Redesigning an antibody Fv against a putative Carnobacteriaceae N-acetyltransferase

The target was a putative N-acetyltransferase from Carnobacteriaceae, and the binder was an antibody Fv. The site posed a mixed chemical problem. Greasy and aromatic side chains on strands and helices lay beside a dense set of acidic groups, with a few basic ones scattered among them. A binder had to bury hydrophobic surface there without leaving charges unpaired. Everything below, structures and outcomes alike, was computed by a model rather than measured, so whether any of these antibodies really binds is unknown.

Target sequence: MKIIETRDAQLMAKLGHVMQEKHKEMYPDFFKPYDEKAILHYFQEIFKNPKQQVFLWMDDQQESEQIAAYLWLEEEAIAETVYRYGYTRLYLHHILIMPAYQGKGLSKELLAFADNFAKERGISQLELHYWSDNVRAKRVYQQLGYEVYTEVAYKQL

Starting Fv, heavy chain (HC) and light chain (LC): VH: QVQLQQSGPELVRPGASVKISCKASGYTLTFYDMNWVKQRPGQGLEWIGWIKLRDGKTKYNEKFKGKATLTVDKSSSTAFMQLSSLTSEDSAVYFCATDRFGRLAYWGQGTTVTVSS VL: DIVMTQAAFSNPVTLGTSASISCRSSKSNNKSLYIYLYYWYLQRPGQSPQLLIYRASTRYSGVPDRFSGSGSGTDFALRISRVEAEDVGVYYCGQYTVLSVTFGTGTKLELK

Co-folded model of the target and the binder:
Amino acid sequence: MKIIETRDAQLMAKLGHVMQEKHKEMYPDFFKPYDEKAILHYFQEIFKNPKQQVFLWMDDQQESEQIAAYLWLEEEAIAETVYRYGYTRLYLHHILIMPAYQGKGLSKELLAFADNFAKERGISQLELHYWSDNVRAKRVYQQLGYEVYTEVAYKQL
Amino acid sequence: QVQLQQSGPELVRPGASVKISCKASGYTLTFYDMNWVKQRPGQGLEWIGWIKLRDGKTKYNEKFKGKATLTVDKSSSTAFMQLSSLTSEDSAVYFCATDRFGRLAYWGQGTTVTVSS
Amino acid sequence: DIVMTQAAFSNPVTLGTSASISCRSSKSNNKSLYIYLYYWYLQRPGQSPQLLIYRASTRYSGVPDRFSGSGSGTDFALRISRVEAEDVGVYYCGQYTVLSVTFGTGTKLELK
Repeated sequence: MKIIETRDAQLMAKLGHVMQEKHKEMYPDFFKPYDEKAILHYFQEIFKNPKQQVFLWMDDQQESEQIAAYLWLEEEAIAETVYRYGYTRLYLHHILIMPAYQGKGLSKELLAFADNFAKERGISQLELHYWSDNVRAKRVYQQLGYEVYTEVAYKQL
Repeated sequence: QVQLQQSGPELVRPGASVKISCKASGYTLTFYDMNWVKQRPGQGLEWIGWIKLRDGKTKYNEKFKGKATLTVDKSSSTAFMQLSSLTSEDSAVYFCATDRFGRLAYWGQGTTVTVSS
Repeated sequence: DIVMTQAAFSNPVTLGTSASISCRSSKSNNKSLYIYLYYWYLQRPGQSPQLLIYRASTRYSGVPDRFSGSGSGTDFALRISRVEAEDVGVYYCGQYTVLSVTFGTGTKLELK
């Protein structure tokens, strides 16, 4: 795999089809149907901040330019409040493995990349969110040293 | 900061082989590709190929297949290029350069290879 | 294969004035801009190449703002405002793909 940084919002909108359709199928109460134009405009705004970065894993064993995965990271300064200390984190917004590349250990590679990325910048804290019923993701994160420190509970009336 | 330190100048005979090195330091280089570039005296830059520091996989410019062999010692973060069956056409400065996220931002100092008949 | 073409010499310039260096690629894929990454390098005499511009128009860290890149498709340019003596050297454009790297033929910046 060759790792390339992108700031191409049109590309992110196209890649969003796989993620959004999967999320809509799994969590229909929380995710809207795929809307390419809306995602395009969203990433156009995201990329105005240089601390918002997207990295592509490109398959370099084929003559075609195939994207195997992407990782969306944000370096974020969390401001001190009257209740909480401020700190800096690396936040992992999206971890996407394209269907043809799943089951090959690529997610662990993306997470190892995030660790290295944070170390290079002197960032000691990485954070992410995952759905509580996503047992597979939870297992991978725990094996890689992630610990749950907060939970969001949901109740429908 | 990434730093690339190349081995010193080589004076070699036609028909021989030479192996030059490029040691990388400054960060964990698992996710970087090492590229090699040729520059003949008074001429432009010519891409030879790349090697992945993580797994040793390579890609070559077709022009250099059979001429150049790229290898890596992962434990020392050192990439190597062997040039075989040397001729006067191989007399050049050879650079290593890291590909960091689609950028050749870090370059070695160059290694001069002189093929003397 | 991709061929990157440059004139061997710039138009001669006076110190403190502007220079422009052109580059043409034999191949473009606007749908693959994330794959065909365009660069500008400066090589001063006796030195390694130095990255100036990546992704066609983004200045690399530490590069003065008098350097700017532009262009799309197959036609790219590097503009140098307020040329300084240290800007003398050979300028190379470059094109990246996941499979290969291609360098332009080089343009020597000349002073009057």

Residues are numbered sequentially along each chain shown, not by an antibody numbering scheme. In the starting model, the heavy chain covered most of the site. HC F31 lay against target I3, A112, F113 and N116, while HC F101 packed on target F55 and F113 and paired backbone to backbone with target E5. Charged contacts surrounded them: HC D99 with target K2, HC R54 with target E109, HC R100 with target E120, HC R103 with target E5 and HC K52 with target D60. The light chain added LC V98 on target K2 and M58, and LC L99 on target D60 and E63. In what follows, the parent sequence is the best design so far, and each candidate was compared with it.

The first candidate combined HC F101I with LC L99T. It was disfavored by the calculation, and the parent sequence stayed as it was. HC F101 had filled the space by target F55 and F113, and LC L99 had packed on target D60 and E63. The model did not settle on a reliable placement for the new side chains, so their contacts cannot be read. One inference is that isoleucine and threonine, both smaller than the residues they replaced, covered less of the surface, but the two effects cannot be separated.

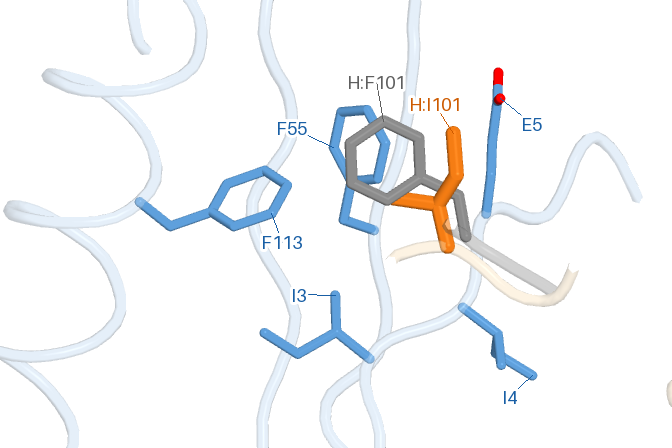
HC F101I near target I3, I4, E5, F55 and F113, with the old side chain in gray, the new one in orange and the target's residues in blue. Only one of the repeated predictions is pictured each time, with dashes for its possible hydrogen bonds; the description keeps to bonds found in a majority of the models.

The next candidate carried HC K59R/D99R. Predicted binding was reduced, and neither edit was kept. HC K59 had no lasting contact with the target, whereas HC D99 formed a salt bridge with target K2. No dependable pose emerged for the double variant. A likely reason for the decline is charge: arginine at HC 99 would put a positive group where a negative one had been paired with a lysine.

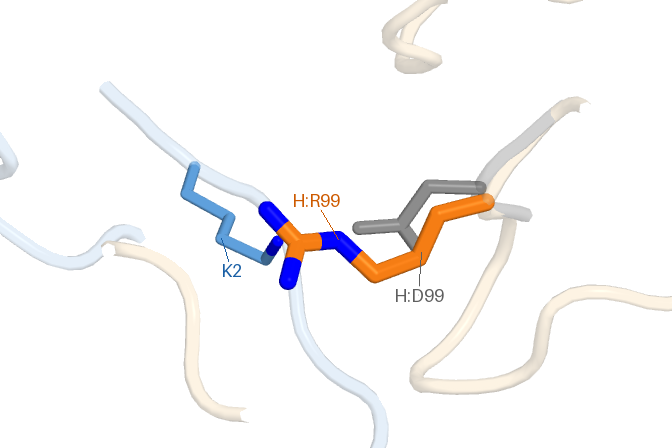
HC D99R laid onto the earlier design's pose, beside target K2.

HC F101W and LC L99F were then tried together. The modelled interface improved greatly, and both edits passed into the parent sequence. HC W101 kept the backbone pairing with target E5 and the packing on F55 and F113, and also reached target I3, I4 and F117. LC F99 lay against target D60, S64 and E65. There were costs: HC K52 lost its hydrogen bond to the backbone of target M1, and HC R100 lost its salt bridge with target E120. The larger aromatic surface probably outweighed them, although the pair does not show how much each edit contributed.

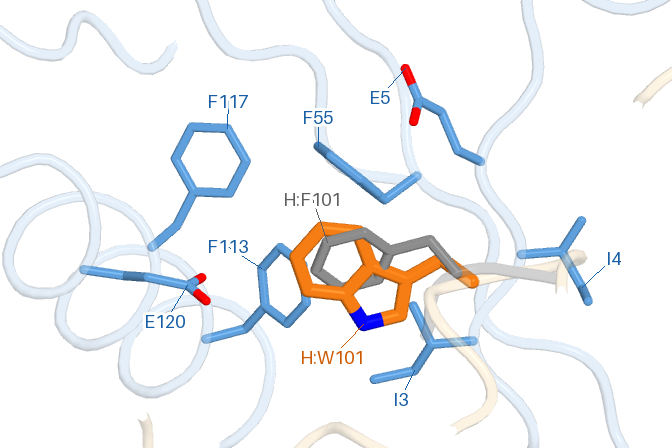
HC F101W near target I3, I4, E5, F55, F113, F117 and E120.

From this new parent sequence, the next candidate changed HC W101I and LC V98T. It was a far poorer predicted binder, and the parent sequence was retained. HC W101 had spanned target I3, I4, F55, F113 and F117, while LC V98 had touched target M58, D60 and E65. The model gave no trustworthy placement for either replacement. Isoleucine has much less surface than tryptophan and no aromatic ring, which may explain much of the loss, but the threonine on the light chain could have contributed too.

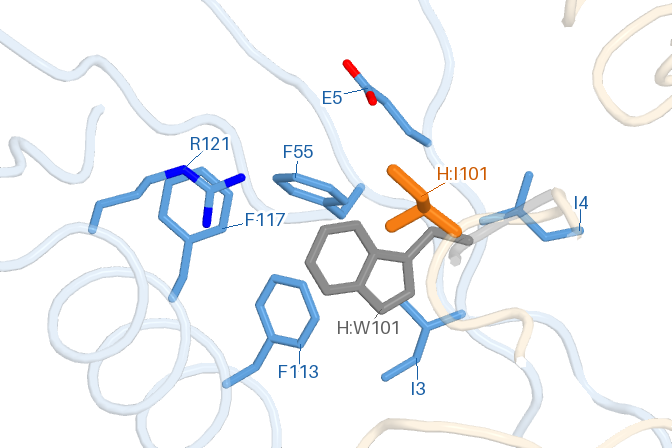
HC W101I near target I3, I4, E5, F55, F113, F117 and R121.

Another candidate paired HC R54Y with LC F99L. The calculation ranked it far below the parent sequence, which went forward unchanged. HC R54 had made a salt bridge with target E109, bonded to the backbone of target M1 and packed on target I3. LC F99 had rested on target D60, S64 and E65. How the new residues would sit could not be resolved. Tyrosine lacks the positive charge that answered target E109, a plausible reason for the drop, though the return to leucine on the light chain was tested at the same time.

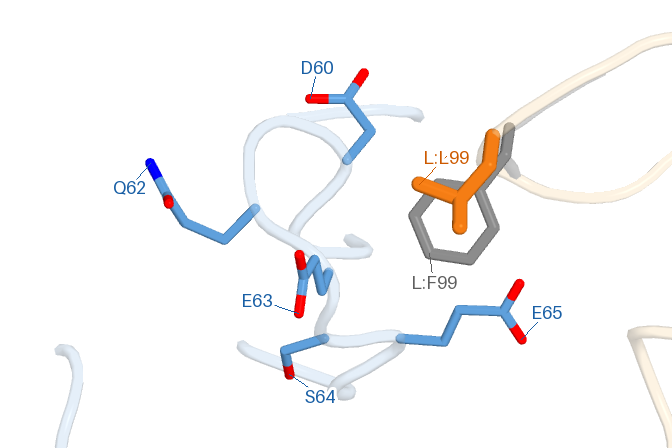
LC F99L near target D60, Q62, E63, S64 and E65.

HC K52H was tested alone. Predicted binding was improved, and histidine joined the parent sequence. The lysine had formed a salt bridge with target D60; the histidine kept a hydrogen bond to D60 and also packed on target K2. Nearby, HC W50 gained a hydrogen bond to target D60, the backbone of HC T58 gained one to target Q61, and HC F31 came to pack on target E109. Histidine's flat, polar ring may have suited this spot because it could pack and hydrogen-bond at once.

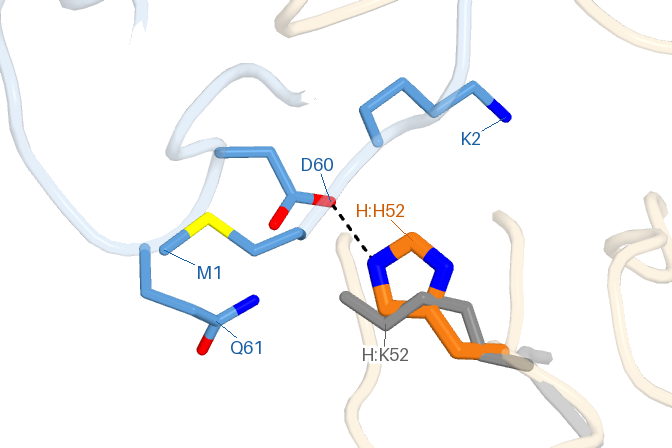
HC K52H near target M1, K2, D60 and Q61.

HC T28Y and LC F99R came next as a pair. Predicted binding was essentially unchanged, so the parent sequence was not replaced. HC T28 had only brushed target N116; as tyrosine, the residue packed on target K119 and E120, and its backbone bonded to N116. LC R99 exchanged the broader packing of phenylalanine for a salt bridge with target E65, packing on target E63 and hydrogen bonds to the backbone of target Q62 and E63. HC Y27 lost its packing on target E120. The gains and losses may have offset each other, but the separate effects are hidden.

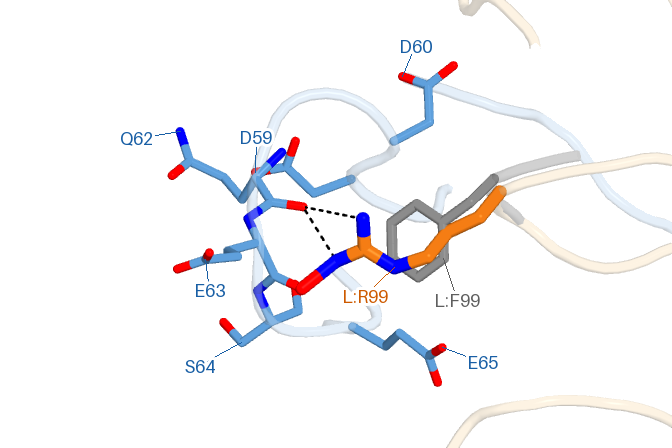
LC F99R near target D59, D60, Q62, E63, S64 and E65.

The following candidate contained HC D33L/H52A. It was predicted to be highly damaging and was not carried forward. HC D33 had paired with target K2, and HC H52 had packed on K2 while hydrogen-bonding to target D60. The variant could not be placed with any assurance. Both edits removed polar groups, and leucine in particular cannot answer the positive charge of K2, which probably hurt; the calculation does not divide the blame.

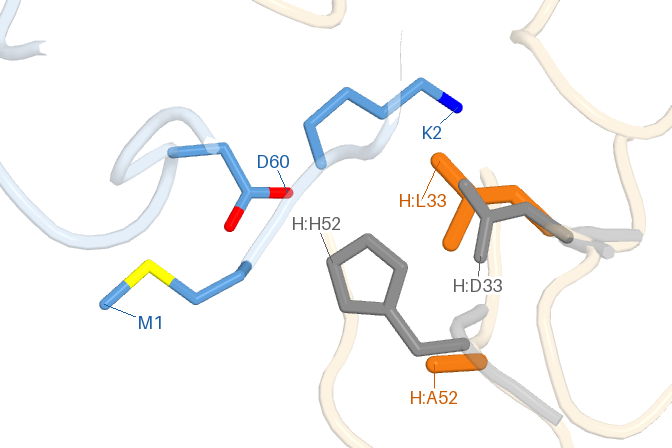
HC D33L and H52A laid onto the earlier design's pose, near target M1, K2 and D60.

HC D99G was then joined to LC Y36E. The modelled interface deteriorated severely, leaving the parent sequence in place. HC D99 had held its salt bridge with target K2, while LC Y36 had no stable contact in the parent model. The geometry of the variant remained uncertain. Glycine has no side chain with which to pair with K2, a reasonable partial explanation, but the new acid on the light chain may also have mattered.

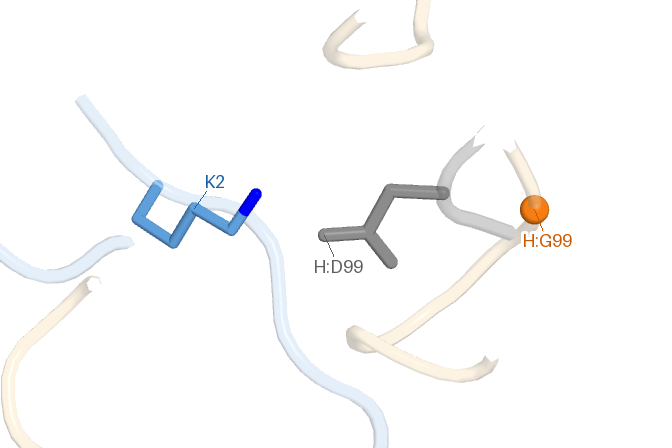
HC D99G laid onto the earlier design's pose, beside target K2.

LC V98F was examined by itself. It was a poorer predicted binder, and valine was kept. LC V98 had packed on target M58 and D60, but LC F98 packed on target E65 instead. Its neighbor LC F99 picked up target K2 and M58 while losing S64. On the heavy chain, W50 exchanged its hydrogen bond to target D60 for packing, and T58 lost its backbone bond to target Q61. The bulkier ring probably fitted less well here and disturbed its surroundings.

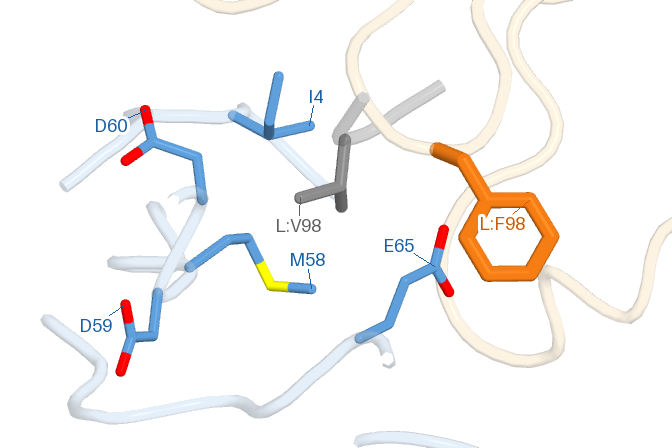
LC V98F near target I4, M58, D59, D60 and E65.

One candidate brought together HC Y32L and LC R55Y. The calculation strongly disfavored it, and both original residues stayed. HC Y32 had hydrogen-bonded to target E120. LC R55 had formed a salt bridge with target E5 while packing on target R7, despite the like charge there. The model offered no firm arrangement for the replacements. Leucine cannot make the side-chain hydrogen bond, and tyrosine cannot replace arginine's positive charge, so lost polar pairing is a fair inference for the pair as a whole.

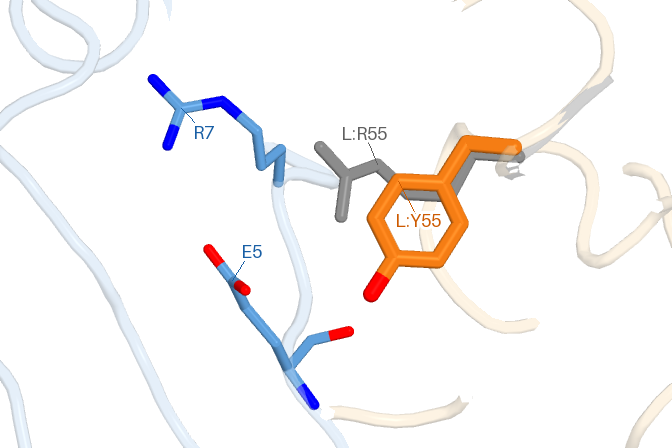
LC R55Y laid onto the earlier design's pose, near target E5 and R7.

HC H52A returned, this time with LC V98T. Predicted binding was reduced, and the parent sequence held. HC A52 had no steady contact, where histidine had engaged target K2 and D60. LC T98 kept target M58, gave up D60, and formed packing and hydrogen bonds with target E65. Elsewhere, HC W50 lost its bond to target D60, HC T58 lost its backbone bond to target Q61, and LC R55 lost its salt bridge with target E5. Alanine's small size probably left a gap, which the new threonine contacts did not make up for.

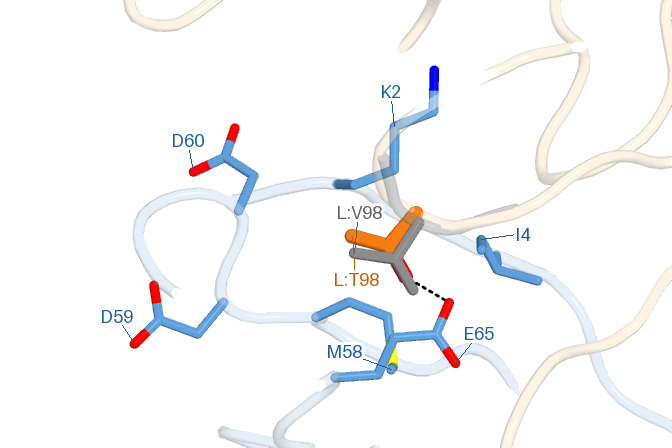
LC V98T near target K2, I4, M58, D59, D60 and E65.

The next pair was HC Y27V/W50L. It was a far worse predicted binder than the parent sequence and was set aside. HC Y27 had packed on target E120, a contact that valine did not keep. HC W50 had packed on target K2 and hydrogen-bonded to target D60, while leucine scarcely met K2. HC H52 also lost its packing on K2, and LC L37 gained a contact with target I4. Losing two aromatic side chains at once probably cost too much surface, with the larger culprit unresolved.

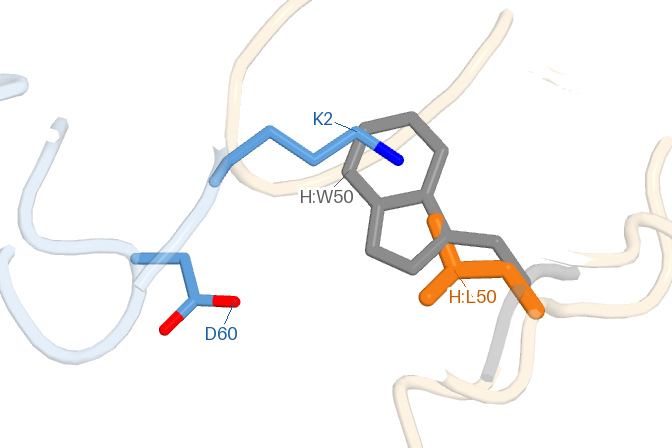
HC W50L near target K2 and D60.

HC F31I was a single edit. It was predicted to be very damaging, and phenylalanine remained. HC F31 had packed on target I3, E109, A112, F113 and N116; isoleucine retained only F113. HC R54 lost its packing on target E109, and LC R55 lost its salt bridge with target E5. The smaller, nonaromatic side chain probably could not cover the same patch.

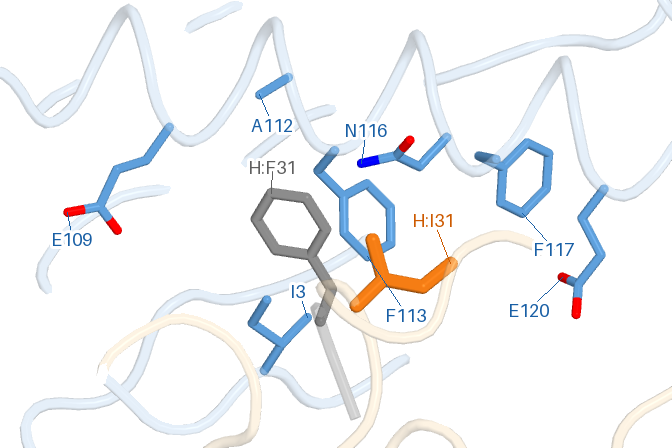
HC F31I near target I3, E109, A112, F113, N116, F117 and E120.

HC T28D and LC Y96L were made together. The candidate was favored by the calculation, and both edits entered the parent sequence. HC D28 made a hydrogen bond to target N116, where threonine had made only slight contact. LC L96 still packed on target K2 but lost tyrosine's hydrogen bond to it. HC H52 additionally packed on target M1 and D60, and LC L37 on target I4. The acidic group may have suited the polar asparagine, but the gain cannot be assigned to either edit alone.

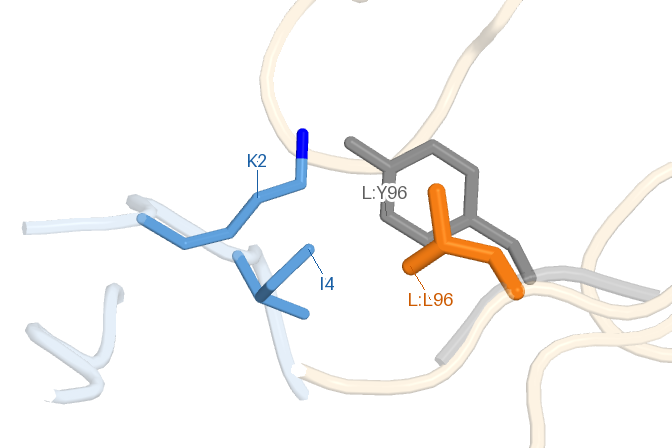
LC Y96L near target K2 and I4.

That candidate was the best of the run, and its interface was predicted to be far better than that of the starting Fv. It carried HC T28D/K52H/F101W and LC Y96L/L99F.

Final Fv, HC and LC: VH: QVQLQQSGPELVRPGASVKISCKASGYDLTFYDMNWVKQRPGQGLEWIGWIHLRDGKTKYNEKFKGKATLTVDKSSSTAFMQLSSLTSEDSAVYFCATDRWGRLAYWGQGTTVTVSS VL: DIVMTQAAFSNPVTLGTSASISCRSSKSNNKSLYIYLYYWYLQRPGQSPQLLIYRASTRYSGVPDRFSGSGSGTDFALRISRVEAEDVGVYYCGQLTVFSVTFGTGTKLELK

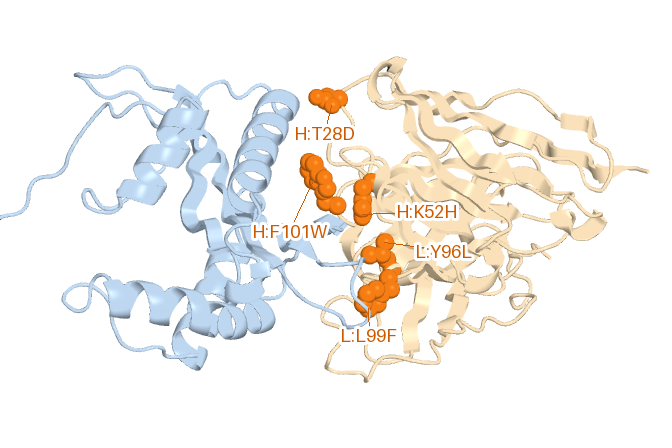
The whole final complex, with the target in pale blue, the binder in pale orange and the side chains that differ from the start as orange spheres.

Taken together, the predictions favor a binder that sets broad aromatic side chains into the greasy part of this target and surrounds them with matched polar groups. HC 31 wants phenylalanine, as the single change to isoleucine showed. HC 101 appears to want tryptophan, over target I3, I4, F55, F113 and F117; both isoleucine variants fared worse, though always with a second edit. HC 52 favors histidine over lysine, and alanine is best avoided, with the caution that it was never tried alone. LC 98 prefers valine to phenylalanine; threonine appeared only in poorer pairs.

Charge should be matched to the target. An acid at HC 99 to face target K2 is advisable, since both arginine and glycine appeared in disfavored pairs. HC D33, HC R54 and LC R55 also look worth keeping for their salt bridges with target K2, E109 and E5, as do HC Y32 and W50 for their hydrogen bonds, but none of these was tested alone. LC 99 looks suited to phenylalanine, and arginine was tolerated alongside another edit. HC D28 and LC L96 are supported only as a pair. Above all, the predictions advise against trimming the central aromatics or removing a charge that already has a partner.